# Editing a minibinder against a Sinorhizobium/Ensifer PAS domain protein

The target is a PAS domain-containing protein from the Sinorhizobium/Ensifer group. Its binding site spans helices, strands and loops, with a hydrophobic patch bordered by arginines and aspartates.

Target sequence: MPPTISIWDGLRRNNDRSGKMRSRTTMELFQYWNEVRGGRDLPRRDEIQPADIRSLLPNVFILQAQADGGIHFRLAGTHICGLFGDELRHRQFSALWLGGQQEEAARIAGQVMKRCTPILLAGSGATATGDRLDVEILLTPLASPDGTGDRILGALSPLSRPIWLHMKPLQHLVLDSRCAALPASECSTTAGLTGSRIDACDRPFRMAQHLRVFEGGRRN

Starting binder, 64 residues: HPSAAAIWNEAEWRILNNSSSPEELYRRFRRFRRAARASGDSDADAELFEFIFEWIEDRIERFQ

Backbone model:
């Protein structure tokens, strides 16, 4: 599929010149993902500590690849579920998208896992009455214990707060564009999203992170 | 928030360090989850607990 192949090529080529994360939630989740992986290709799912990203959780979700080829929500934060007026756990990721775009959405999520490369989507949610809400969606891959990418840690971030928000549910998402480049924002100035200035920054397994969890939980 | 940190450390420590079998581990997790939900009434803590529970469930599923 040409668009999917173009996205992956674009990520490598656009890393220097395009793509901006517009939401602080998106930027902070990407920064966390990058810090946890510490120079490896991707972090493991069990290295993600929800307490370290407590303030982001209402807009965070987790996807799982299934043996039947589906990609489903394991969990989605309450603000995301509120946008759709429904619980998303166990729903297919593709089912949230406009009917003509569902296969493309599934392919994008599958490629994030298969190529172990994060992707930023620009899109919108649409209500049954035609209202539109611009959204930004980050998909970051997580590894199983054997190193294969079978989970996504993601964020869905509304880019505005229209007066109808939370009064009308979104009926579906519409994909407008995919941004291959990672943000050149504050994360880039603090040693980059590539981690080029923080070489070989490995993180210990979750057992060694107990002290950090205490600090995160208390300081909220 | 101290209760959230205590819940996280206790659950992680018990599940990762003291597993006797997947079935016993899952029973401990379910009991712990039920008790945590019954004791909490903070919306912020409730969302954190749901993500912690999902993390533990995922670990248990992979344990098998």

Every structure and outcome here is a computer prediction, with nothing measured at the bench. The binder meets the target mainly through its third helix. Each round edits the best design so far, called the reference, and is compared with it.

## Round 1: What do P2Q and E47I do?

Result: Predicted binding is about the same, and the reference stays. Binder position 2 is in a loop, without lasting target contact. In helix 3, isoleucine gives up E47's hydrogen bonds to target T78 but lies against target L57, G77 and T78. Hydrophobic contact may offset the lost bonds.

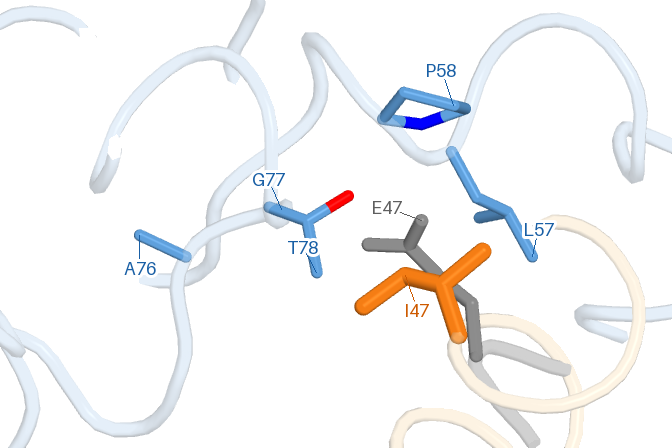
E47I beside target L57, P58, G77 and T78, with the old side chain gray, the new one orange and target residues blue. Dashes in these pictures mark polar contacts in a single prediction; the text goes by what most predictions agree on, which may be fewer bonds.

## Round 2: How do D58L and E61Q fare?

Result: The variant is predicted to bind far worse, with no reliable placement on the target. In helix 3, binder D58 forms salt bridges with target R45 and R151, and binder E61 with target R74. Removing both negative charges probably leaves these arginines poorly matched, though neither edit is tested alone.

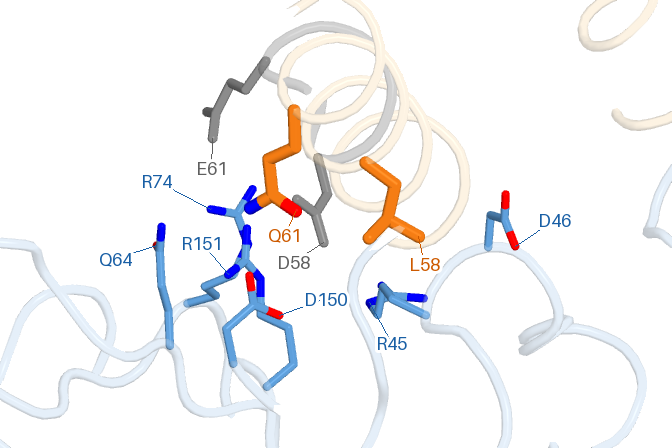
D58L and E61Q laid onto the earlier pose, near target R45, R74 and R151.

## Round 3: What happens with L48A and W55Y?

Result: Predicted binding hardly changes, so neither edit is kept. Binder L48 covers target P50, A51 and L57, whereas alanine only grazes P50 and L57. Tyrosine preserves W55's aromatic contact with target R45 and D46. The binder shifts, and its F51 trades target V60 and G77 for R45 and I48, perhaps compensating.

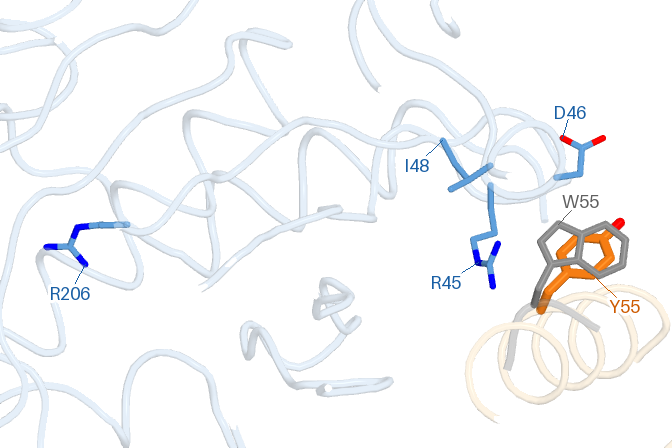
W55Y beside target R45, D46 and I48.

## Round 4: What about E12D with D58P?

Result: The pair is predicted to weaken binding greatly, and the model cannot dock the binder with confidence. Binder E12, in helix 1, has no stable target contact here. D58P is the likelier cause, since it removes the charge facing target R45 and R151 and puts a helix-breaking proline into helix 3.

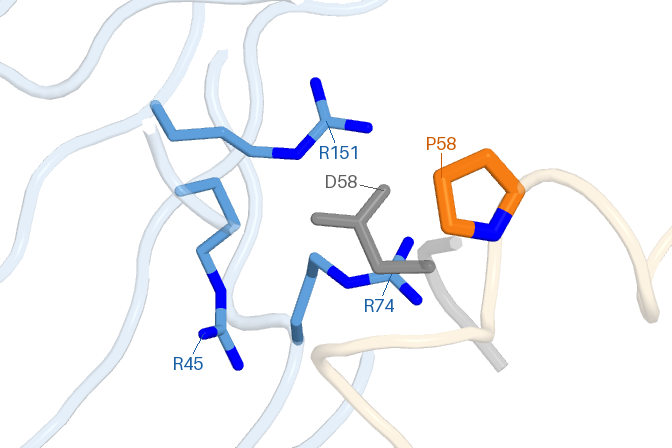
D58P laid onto the earlier pose, near target R45, R74 and R151.

## Round 5: Where do A6W and R59E lead?

Result: Binding is predicted to be far worse, with no dependable pose. Binder A6, in helix 1, makes no regular target contact, while binder R59, in helix 3, just brushes target D46. Glutamate could repel that aspartate, but the bulky new tryptophan could also disturb the binder.

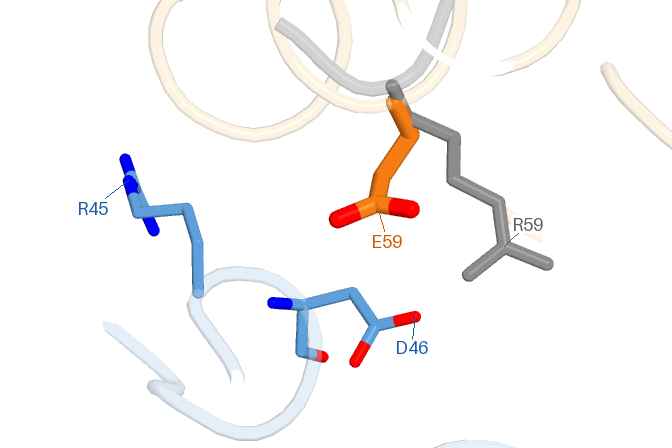
R59E laid onto the earlier pose, near target R45 and D46.

## Round 6: How do E57Q and R59L compare?

Result: This design is predicted to bind much worse, and its placement is uncertain. Binder E57 sits at the edge of target R74 and R89, as binder R59 does with target D46. Both edits erase a complementary charge, so even these glancing contacts may matter.

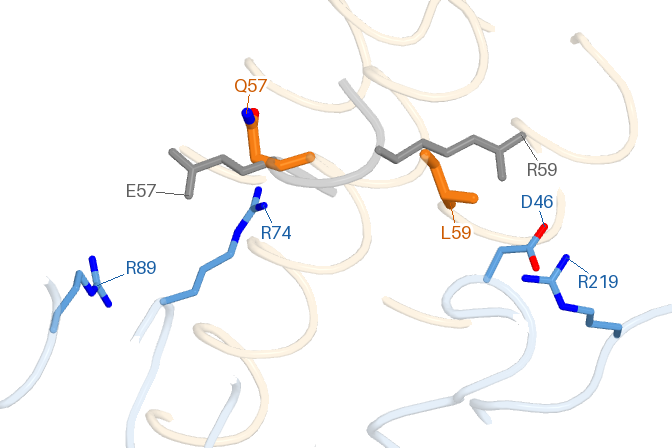
E57Q and R59L near target D46, R74 and R89.

## Round 7: What follows from F51I and R59A?

Result: Predicted binding weakens sharply, leaving no trustworthy pose. Binder F51 fills the hydrophobic patch of target P50, L57, V60, I62, L75 and G77, which the shorter, branched isoleucine may fill poorly. But every replacement of binder R59 has accompanied a large loss, so F51I cannot be singled out.

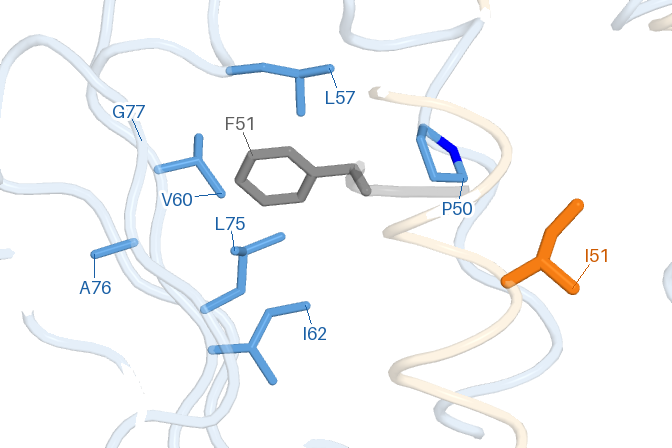
F51I laid onto the earlier pose, among target P50, L57, V60, I62 and L75.

## Round 8: What do F51Y and R62L change?

Result: The edits are predicted to weaken binding severely, and no convincing complex emerges. Tyrosine adds a polar hydroxyl to the binder ring that sits in the hydrophobic patch. Binder R62 rests on target S144 and P145 and pairs with target D150, despite the like charge of nearby target R151. Leucine cannot make that salt bridge. Either edit could be responsible.

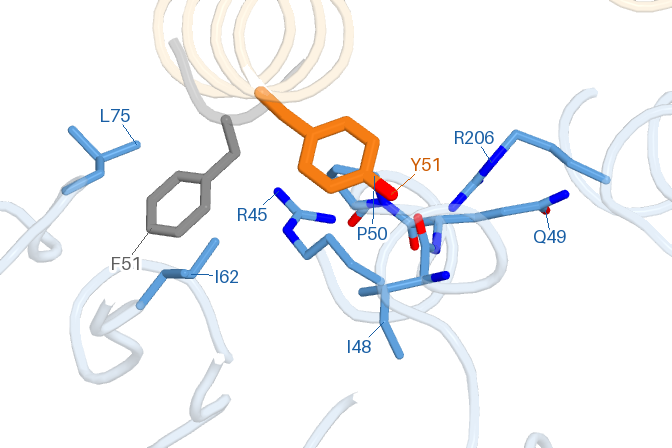
F51Y laid onto the earlier pose, near target R45, I48, P50, I62 and L75.

## Round 9: How do H1L and A44E fare?

Result: The design is predicted to bind better and becomes the reference. Binder position 1, in a loop, stays clear of the target. In helix 3, A44 hardly reaches target R54, while glutamate forms a salt bridge with it. That plausibly explains the gain, although the edits come together and the pose shifts, taking binder W8 off target Q49 and P50.

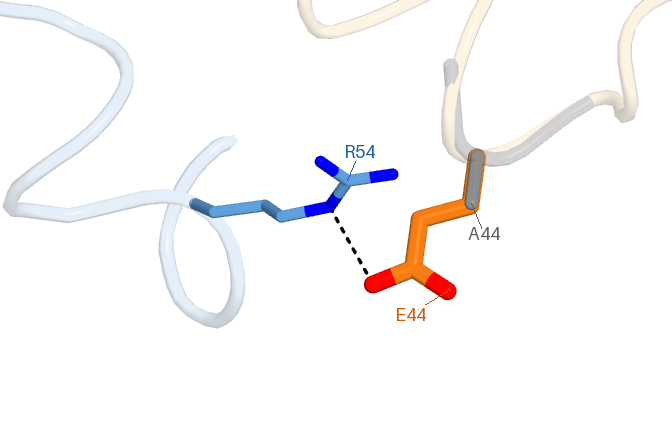
A44E beside target R54.

## Round 10: What does F49I do?

Result: This edit is predicted to strengthen binding and is carried forward. Neither side chain at this helix 3 position has lasting target contact, so the effect is presumably indirect. The binder shifts, bringing its W8 against target Q49, P50 and A51, while its I52 leaves target P50 and its W55 and D58 lose contacts with target R45.

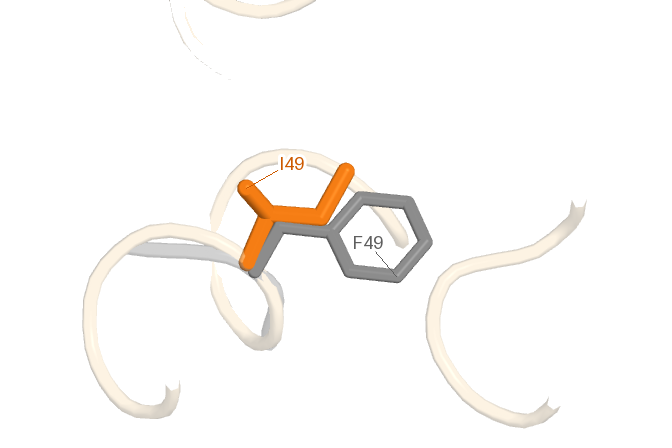
F49I, with no target residue close enough to be drawn.

## Round 11: What happens with L48Y and E54D?

Result: The variant is predicted to bind worse and is dropped. Tyrosine touches the same target residues as binder L48: P50, A51, R54 and L57. The shorter aspartate keeps E54's salt bridges to target R45 and R74 but no longer reaches target I62 and L75. Binder W8 also loses its contacts, so the cause is unclear.

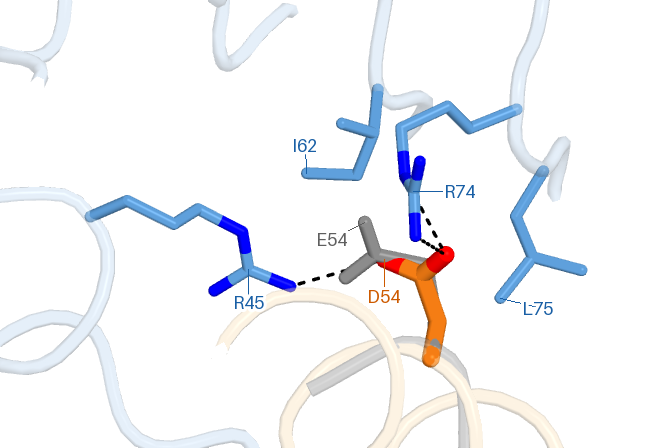
E54D beside target R45, I62, R74 and L75.

## Round 12: What about W8E with L48Y?

Result: Together they are predicted to weaken binding. Glutamate in helix 1 makes none of the tryptophan's contacts with target Q49, P50 and A51, while binder Y48 keeps leucine's partners. As the pose shifts, binder E12 loses a hydrogen bond to target Q49, and binder R59 a salt bridge to target D46.

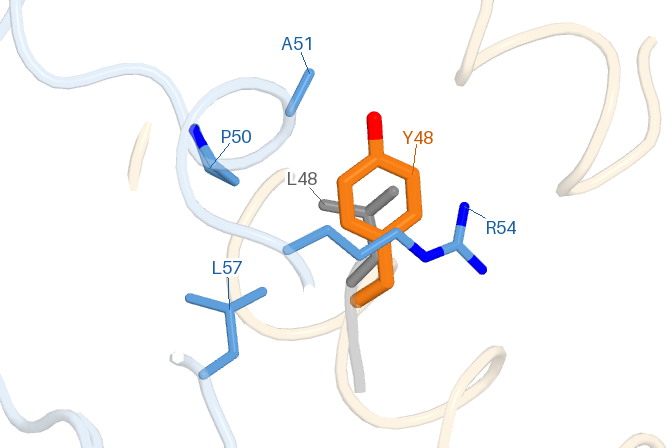
L48Y beside target P50, A51, R54 and L57.

## Round 13: How do E47S and L48Y compare?

Result: Predicted binding is roughly level, so the reference stands. Serine's hydroxyl preserves E47's hydrogen bonding to target T78, and binder D43 gains contact with that threonine too. Binder Y48 again covers target P50, A51, R54 and L57, so tyrosine seems tolerable in this combination.

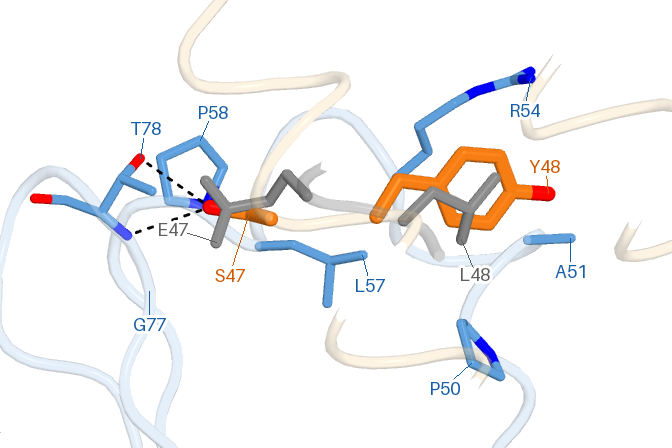
E47S and L48Y near target P50, A51, R54, L57 and T78.

## Round 14: What does W8E do alone?

Result: It is predicted to bind worse. The binder loses its ring against target Q49, P50 and A51, along with its E12 hydrogen bond to target Q49, and the pose shifts. A flexible, charged side chain seems a poor substitute for tryptophan, and this edit could account for the decline in round 12.

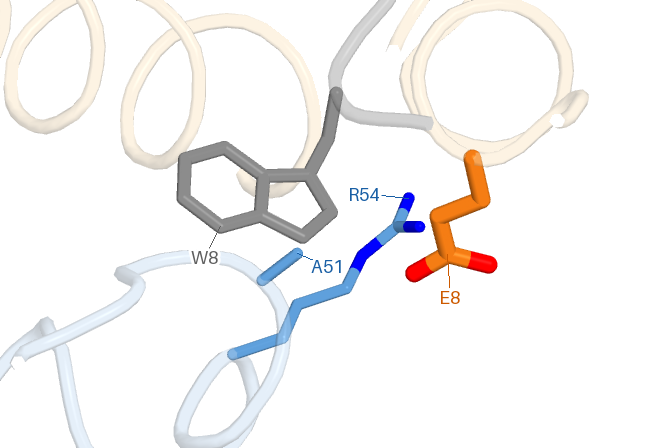
W8E near target A51 and R54, with the old binder laid onto the new pose.

## Round 15: Where do E54D and F63A lead?

Result: The pair is predicted to strengthen binding, giving a new reference. Binder D54 holds the salt bridges to target R45 and R74 while withdrawing from the hydrophobic target I62 and L75. Position 63, late in helix 3, has no stable target contact before or after. E54D also appeared in the decline of round 11, so it cannot take the credit alone.

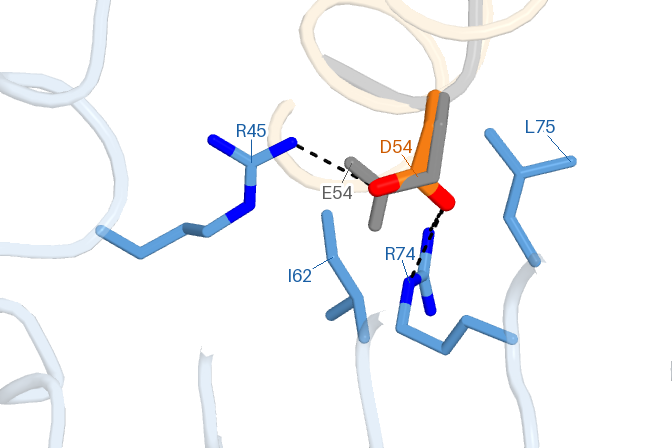
E54D near target R45, I62, R74 and L75, with the old binder laid onto the new pose.

## Round 16: What follows from A46I?

Result: Binding is predicted to be far worse. Neither residue at binder position 46 stays in contact with the target. Binder E47 leaves target L57, but binder E57 gains a salt bridge to target R89, and the contacts do not explain so large a drop. The bulkier, branched isoleucine may disturb helix 3 or its fit within the binder.

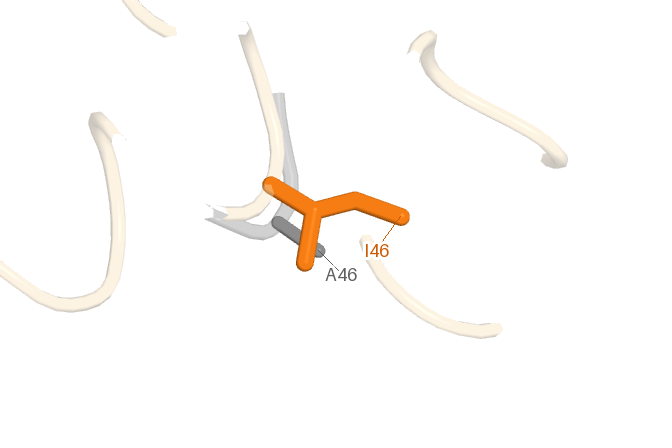
A46I, with no target residue near enough to be drawn.

## Round 17: How do W8E and L48Y fare on this reference?

Result: The combination is predicted to bind worse here too. Binder E8 only skims target R54, in place of tryptophan's contact with target Q49, P50 and A51. Binder Y48 misses target L57, and binder R59 loses its salt bridge to target D46. Given round 14, W8E probably contributes.

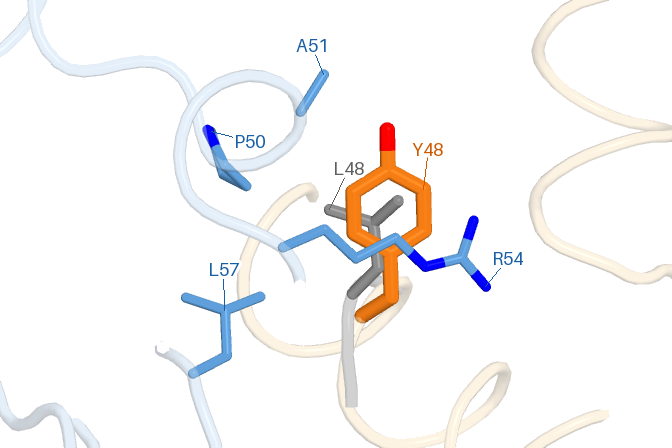
L48Y near target P50, A51, R54 and L57.

## Round 18: What do E10K and E12A change?

Result: The design is predicted to bind better, and both helix 1 edits are kept. Binder position 10 remains out of contact, and alanine gives up E12's hydrogen bond to target Q49. Binder N9 now hydrogen-bonds to target Q49 and the backbone of target A51, while binder W8 loses its contacts. This exchange may help, but the edits' separate roles are unknown.

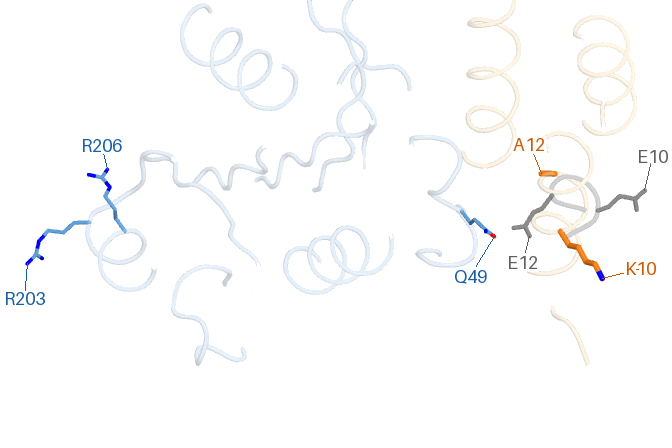
E12A and E10K near target Q49, R203 and R206.

## What the target wants

The best design is that of round 18, carrying H1L, E10K, E12A, A44E, F49I, E54D and F63A. It is predicted to bind far better than the start, with a confidently modelled interface.

Final binder: LPSAAAIWNKAAWRILNNSSSPEELYRRFRRFRRAARASGDSDEDAELIEFIFDWIEDRIERAQ

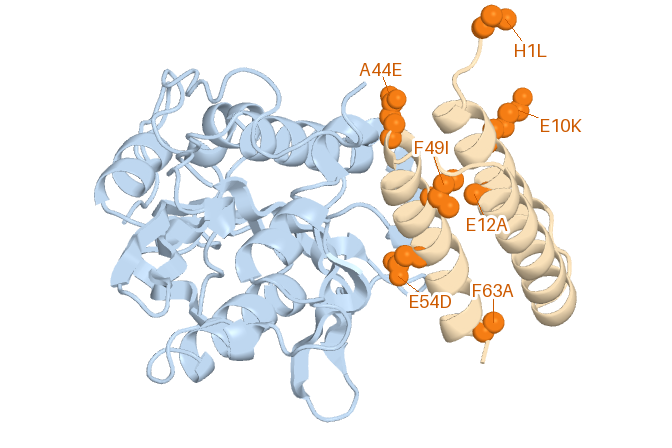
The final complex, with the target pale blue, the binder pale orange and side chains that differ from the start as orange spheres.

The predictions favor a hydrophobic center on helix 3, with binder F51 in the patch around target L57, V60, I62 and L75, and binder L48, I52 and W55 around target P50. Binder position 47 can hydrogen-bond to target T78, though isoleucine is also tolerated in the pairing tried.

Around that center, they favor complementary charges. Acids at binder positions 54, 58 and 61 meet the cluster of target R45, R74 and R151, and binder R59 and R62 pair with target D46 and D150. Target R54 also takes an acid, which in the final model is binder D45 rather than E44. On helix 1, polar binder N9 engages target Q49 and A51.

The clearest edits to avoid are W8E and A46I, each predicted to weaken binding alone. Replacing binder F51, D58 or R59 also looks risky, though these were only changed alongside other residues. Positions without target contact deserve care too: the predictions favor isoleucine over phenylalanine at binder position 49, and the small alanine at 46.